A tryptophan, with an aspartate just before it and a histidine about a helical turn later, was the most distinctive residue of this site on hemerythrin from Hydrogenophilaceae. Every structure and outcome here was computed, with a model's assessment of the interface standing in for an assay.

Target sequence: MANDKSGFTPLEWRPQLAVGHEKIDKDHKRLIELINEVQSLFVTHASMGVLTLALDALHDYTRDHFAREESVMRKIDYPHFHKHAQAHETLVRRLNDLTEKILLAHSQQTSADSLPKENKEALLQLLRDWLIHHVIQEDLKMRDYLLGAAV

Starting 66-residue minibinder: MTREELEQALYDYFMENSYEGFKDQDGEGLSEEEVKAKFDAMMDEMTKDMDAEAIKLYLDVLAGPQ

Each trial mutated the binder and was compared with the baseline, the best design up to that point.

Trial 1, M42S/D49Y, reduced predicted binding. Binder Met42 had grazed target Gln125, whereas the shorter serine found no consistent partner. Loop position 49 only brushed target Gln137 with either side chain, so these faint contacts did not reveal which mutation mattered.

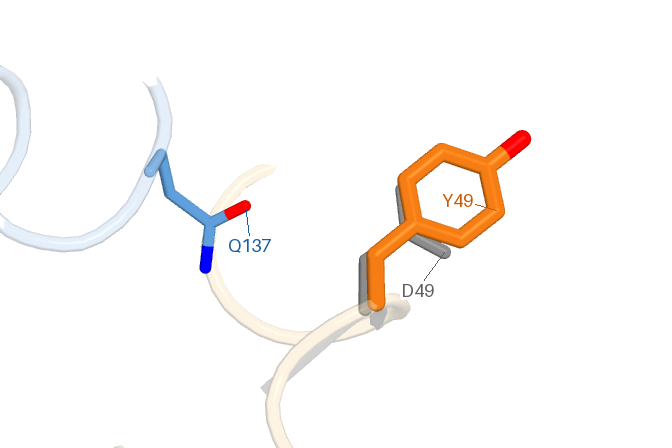
D49Y near target Gln137, with the old side chain gray, the new one orange and target residues blue. In every panel, a dashed line is a polar contact in that particular model; the text follows the consensus of the predictions, so the two can differ.

Trial 2, L57V, scored below the baseline. Leu57, in the binder's third helix, had rested against target Arg14, Gln16, Leu17 and Ile136. Valine kept only Gln16 and Leu17, which suggested it was too short to span the patch.

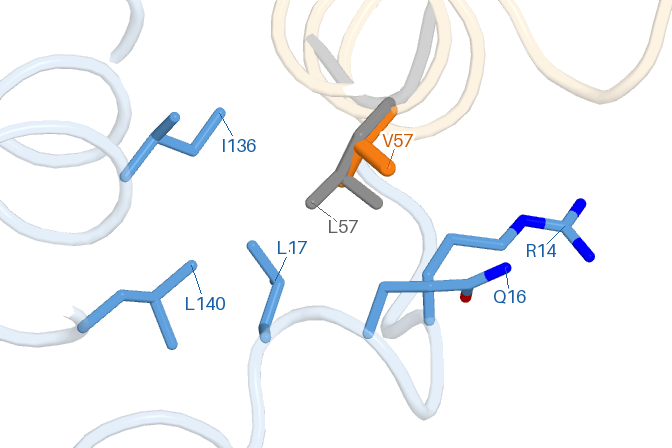
L57V with target Arg14, Gln16, Leu17 and Ile136.

In trial 3, Q25N/Y58T was predicted to be harmful. Position 25 exchanged packing on target Ala122 for a hydrogen bond to Lys101, while Thr58 kept target Ile136 but lost the tyrosine's contacts with Ile132 and His133. The binder also shifted, losing first-helix contacts with target Glu121 and Gln125. Neither mutation could be blamed individually.

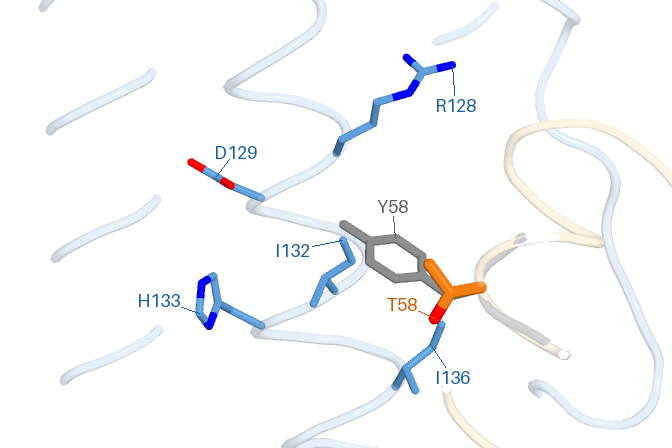
Y58T with target Ile132, His133 and Ile136.

Trial 4, E20R/Y58L, improved predicted binding and became the baseline. Leu58 covered target Ile132, His133 and Ile136 just as tyrosine had. Arg20 gave up the glutamate's contacts with target Glu121 and lightly touched Glu118, Asn119 and Ala122. The binder repositioned, its Ser18 gaining a hydrogen bond to target Asp129 and its Asp24 trading a salt bridge with target Lys101 for a backbone hydrogen bond. Removing a negative charge near target glutamates may have helped, but the credit belonged to the pair.

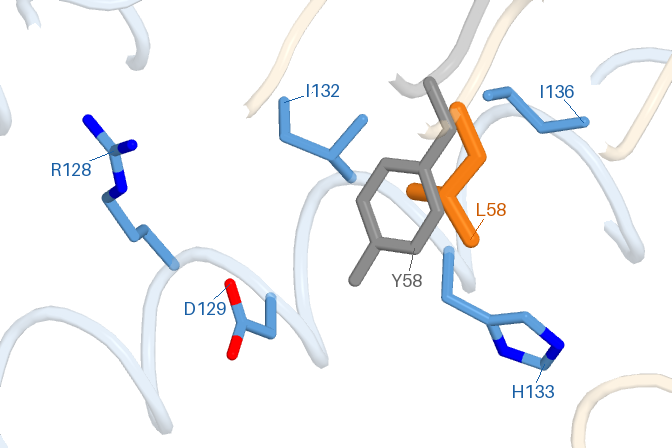
Y58L with target Ile132, His133 and Ile136.

With L57M in trial 5, predicted binding was greatly reduced. Methionine retained target Gln16, Leu17 and Ile136 and reached Leu140, but like valine it lost Arg14. Leucine's shape apparently mattered more than extra reach.

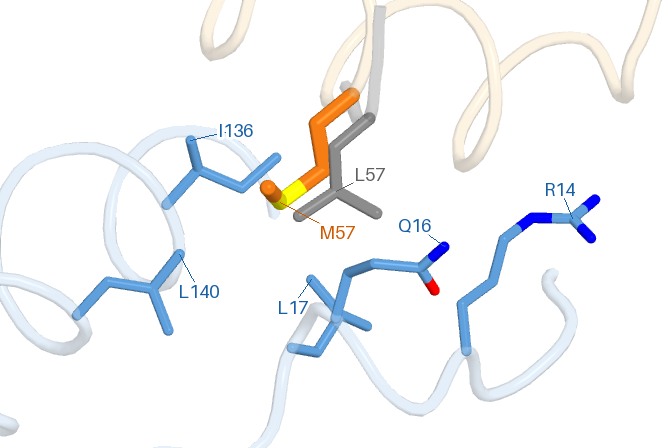
L57M with target Arg14, Leu17, Ile136 and Leu140.

Trial 6, M46N, scored below the baseline. This second-helix position kept both its packing and its backbone hydrogen bond with target His133. Elsewhere, binder Met50 came away from His133 and binder Ser18 from target Leu126, so the smaller, polar residue may have supported its surroundings less well.

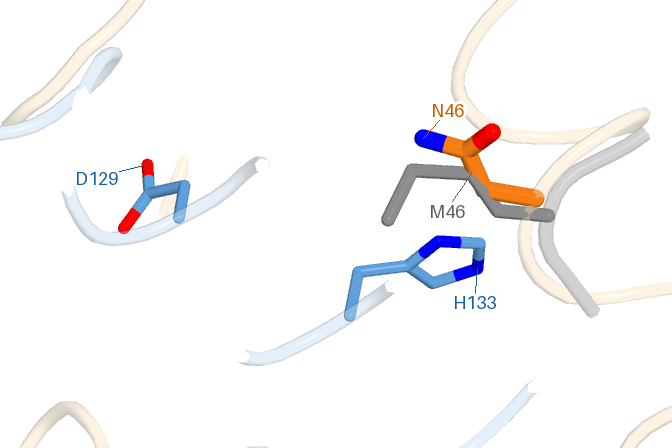
M46N with target Asp129 and His133.

L58I, in trial 7, was predicted to be very harmful. Leucine had nestled against target Ile132, His133 and Ile136, but its isomer yielded no reliable bound arrangement. Isoleucine branches right beside the backbone, as threonine does, which may have suited this helical position poorly.

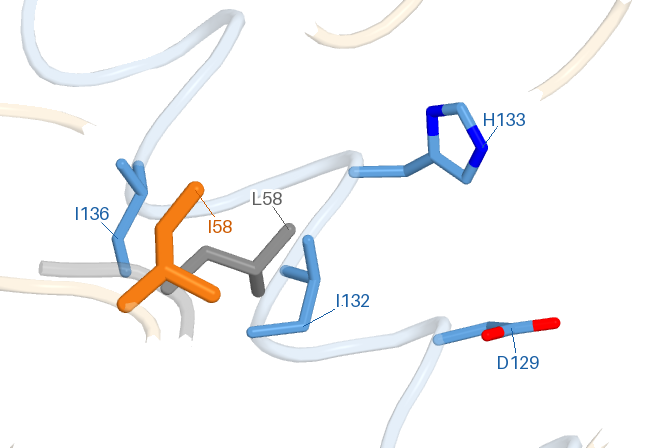
L58I with target Ile132, His133 and Ile136.

Trial 8, N17Q/L62F, scored far below the baseline. Binder Asn17 had lain against target Gln125, and binder Leu62 against target Arg128, Asp129 and Ile132, with a backbone hydrogen bond to Arg128. With both enlarged, the model could not place the binder confidently, and their separate effects stayed unknown.

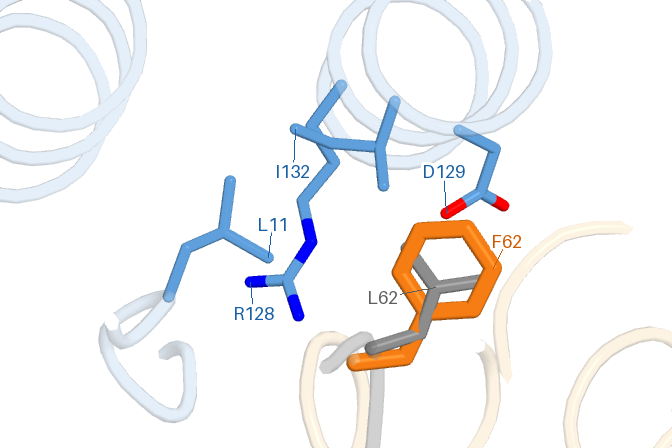
L62F with target Arg128, Asp129 and Ile132.

In trial 9, V61K sharply reduced predicted binding. Valine had sat among target Arg14, Leu17 and Ile132, and the lysine variant had no dependable docking. A long, positive side chain was probably unwelcome between hydrophobic residues and an arginine.

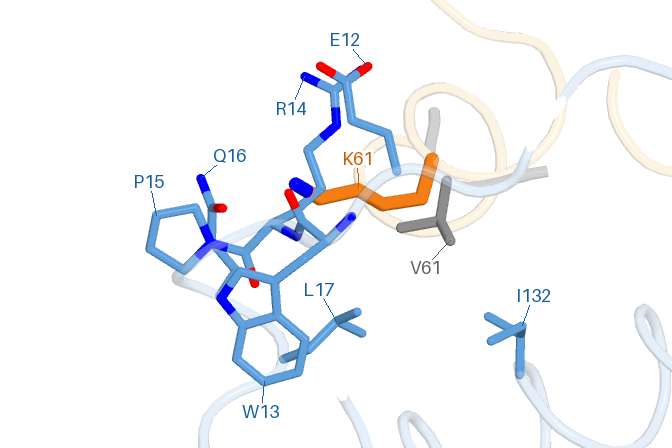
V61K, laid onto the earlier design's pose, with target Arg14, Leu17 and Ile132.

Trial 10, L62Y, was predicted to be very harmful. Leucine's fit against target Arg128, Asp129 and Ile132 gave way to an uncertain placement of the whole binder. Here an aromatic ring was introduced alone, supporting the inference that this spot could not accommodate one.

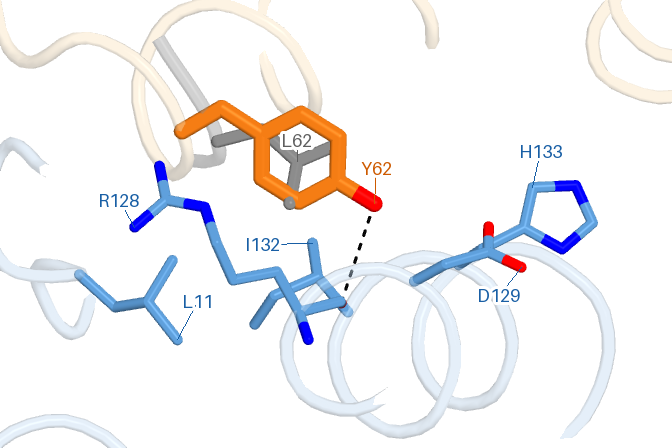
L62Y with target Arg128, Asp129 and Ile132.

Trial 11, D49N/A63Q, scored below the baseline. Position 49 still skimmed target Gln137, and Gln63 added a faint touch of target Arg128 to alanine's marginal contact with Thr9. Binder Pro65 gained packing on target Glu12. Nothing in these contacts explained the decline.

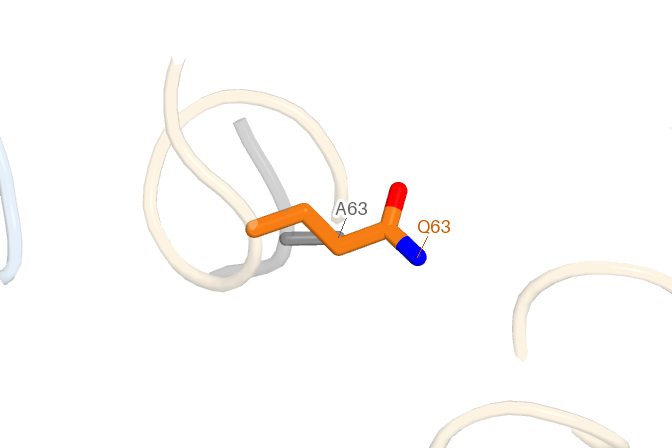
A63Q, with no target residue close enough to be drawn.

Q25I, in trial 12, was predicted to be helpful and was carried forward. The glutamine, in the binder's first helix, had leaned on target Trp130, whereas isoleucine packed against Asp97 and Leu98. Pairing a hydrophobic side chain with that leucine, instead of placing an amide nearby, plausibly accounted for the gain.

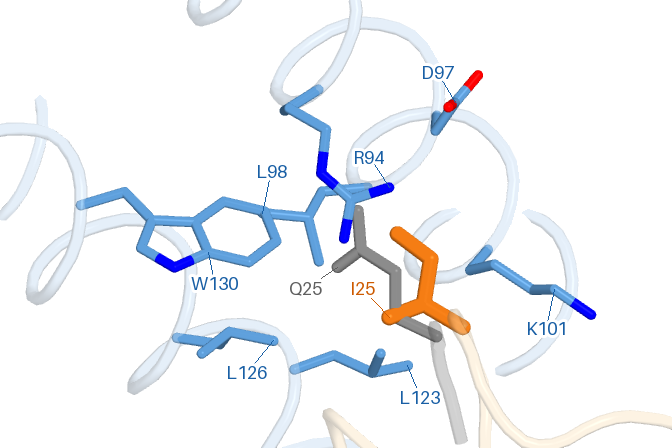
Q25I with target Asp97, Leu98 and Trp130.

In trial 13, D49S/D60Q greatly reduced predicted binding. Both positions made closer contact than before, Ser49 hydrogen bonding to target Gln137 and Gln60 packing on target Arg14. However, binder Met42 left target Trp130, and binder Met46 lost its backbone hydrogen bond to target His133. Those losses, or the removal of a negative charge near Arg14, may have outweighed the additions.

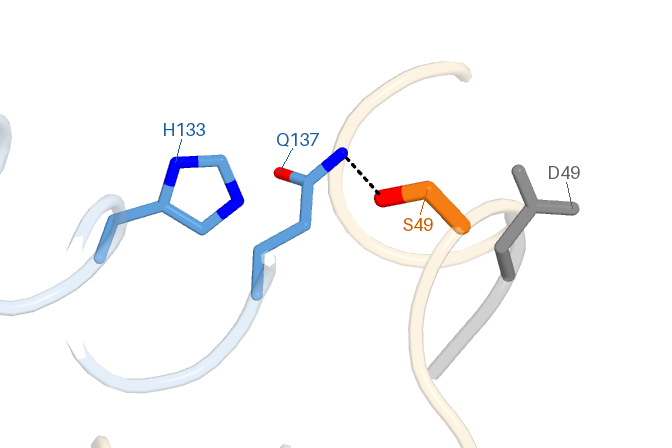
D49S with target His133 and Gln137.

Trial 14, L57Q, scored far below the baseline. No trustworthy complex emerged once glutamine replaced the leucine spanning target Arg14, Gln16, Leu17 and Ile136. A polar amide was presumably a poor partner for the hydrophobic part of that patch.

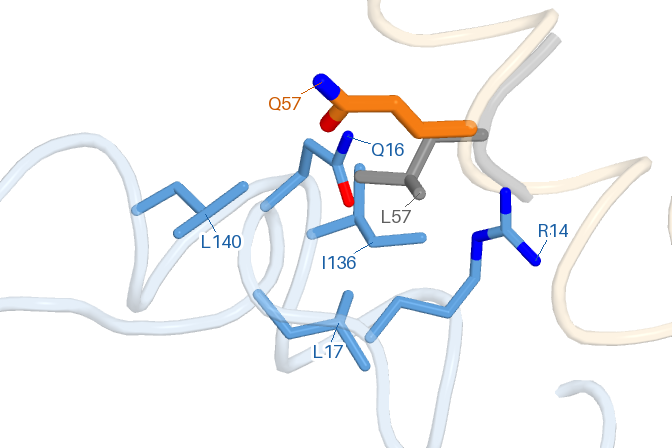
L57Q with target Arg14, Gln16, Leu17 and Ile136.

With M42Y in trial 15, predicted binding improved, giving a new baseline. Methionine had simply packed against target Trp130, while tyrosine formed a hydrogen bond to it. A rigid ring tipped with a hydroxyl seemed well suited to reaching a polar partner on the tryptophan.

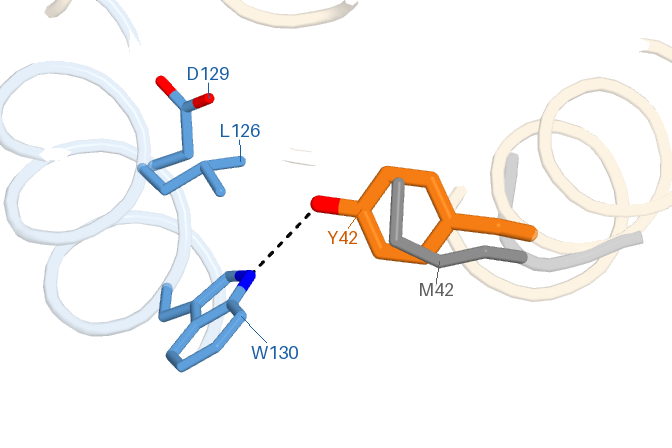
M42Y with target Leu126, Asp129 and Trp130.

Trial 16, M46K, was predicted to be very harmful. Lysine preserved methionine's contacts with target His133 and added a salt bridge to Asp129. That aspartate also gained a hydrogen bond from binder Tyr42 but lost the one from binder Ser18. The rearrangement, or the cost of shielding a charge from water, may have exceeded the salt bridge's worth.

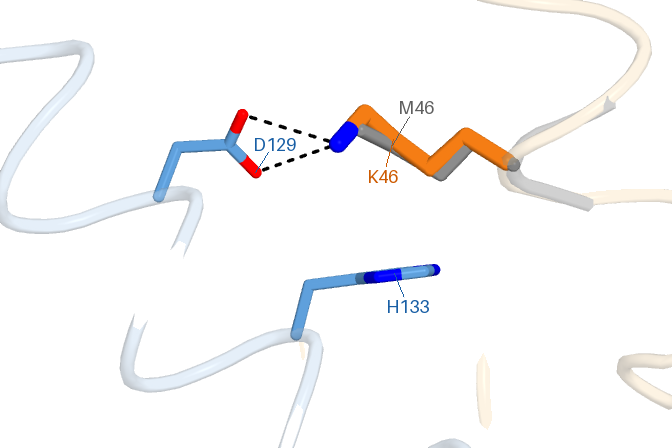
M46K with target Asp129 and His133.

Trial 17, Y42R/G64E, scored below the baseline. Arginine lost the tyrosine's hydrogen bond to target Trp130 and found no lasting replacement, while position 64 stayed at the fringe of target Arg14. The missing bond was the likelier cause, though neither mutation was tested alone.

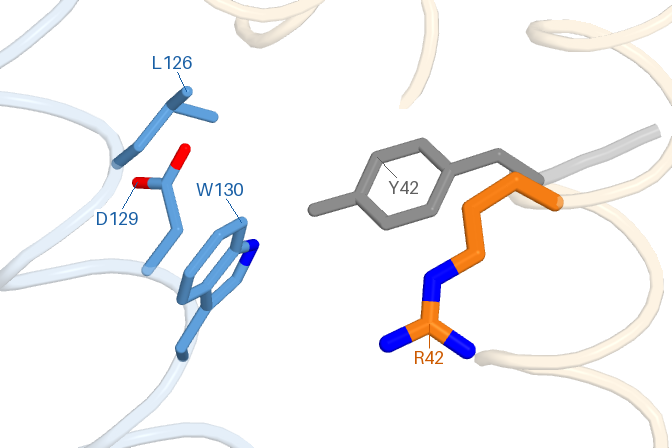
Y42R with target Leu126, Asp129 and Trp130.

In trial 18, D24S strongly reduced predicted binding. Aspartate had packed on target Leu115 and made a backbone hydrogen bond with Lys101, whereas serine rested on Glu118 instead. Binder Tyr13 switched its hydrogen bond from target Gln125 to Arg128, and binder Asn17 lost Gln125, suggesting that Asp24 had helped position the first helix.

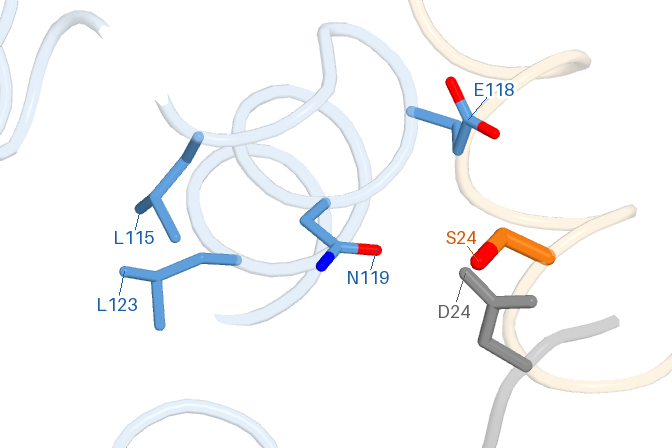
D24S with target Leu115, Glu118 and Asn119.

Trial 19, L62I, scored far below the baseline. Isoleucine kept the backbone hydrogen bond to target Arg128 and the contact with Ile132, but no longer packed on Arg128 or Asp129. New contacts from binder Ile25 and Met50 did not compensate. As with the aromatic variants, leucine's particular shape appeared hard to replace.

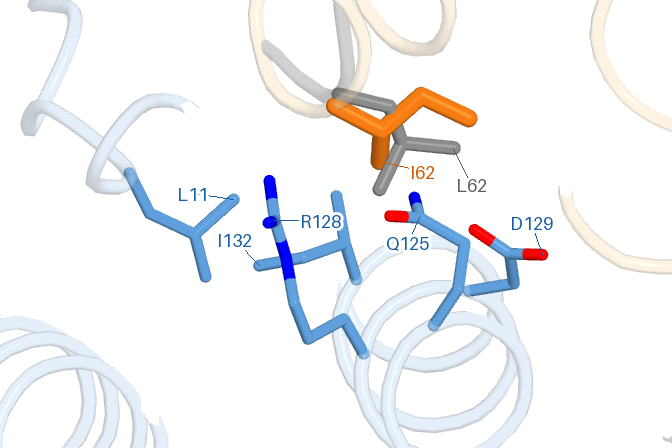
L62I with target Arg128, Asp129 and Ile132.

The best design overall came from trial 15 and carried E20R/Q25I/M42Y/Y58L. It scored far above the starting design, with a confidently modelled interface.

Final sequence: MTREELEQALYDYFMENSYRGFKDIDGEGLSEEEVKAKFDAYMDEMTKDMDAEAIKLLLDVLAGPQ

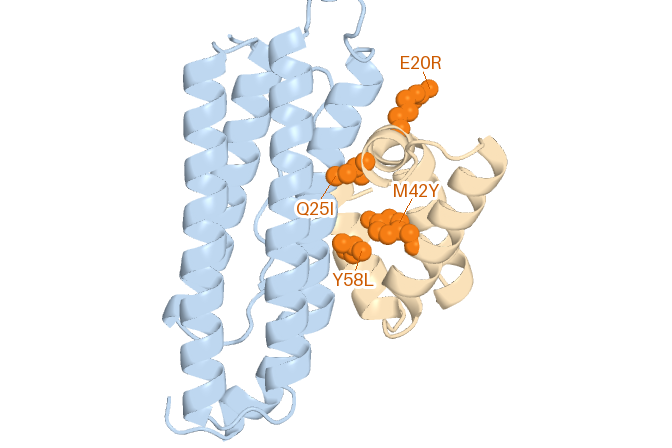
The final complex, with the target pale blue, the binder pale orange and side chains that differ from the start as orange spheres.

The predictions favored a closely fitted aliphatic face on the binder's third helix. Leu57 spanned target Arg14, Leu17 and Ile136, Leu58 covered target Ile132, His133 and Ile136, Val61 sat by target Leu17 and Ile132, and Leu62 met target Arg128, Asp129 and Ile132. The changes to avoid there were shorter, longer or polar residues at 57, isoleucine at 58 or 62, lysine at 61 and aromatics at 62.

On the second helix, they favored Tyr42 hydrogen bonding to target Trp130, and methionine over asparagine or lysine at 46, against target His133. On the first, they favored hydrophobic Ile25 beside target Leu98 and aspartate over serine at 24, near target Lys101, while binder Tyr13 and Ser18 supplied hydrogen bonds to target Gln125 and Asp129. Binder Arg20, near target Glu118, was supported only together with Leu58. Added salt bridges or hydrogen bonds did not improve predicted binding when established contacts were lost along the way.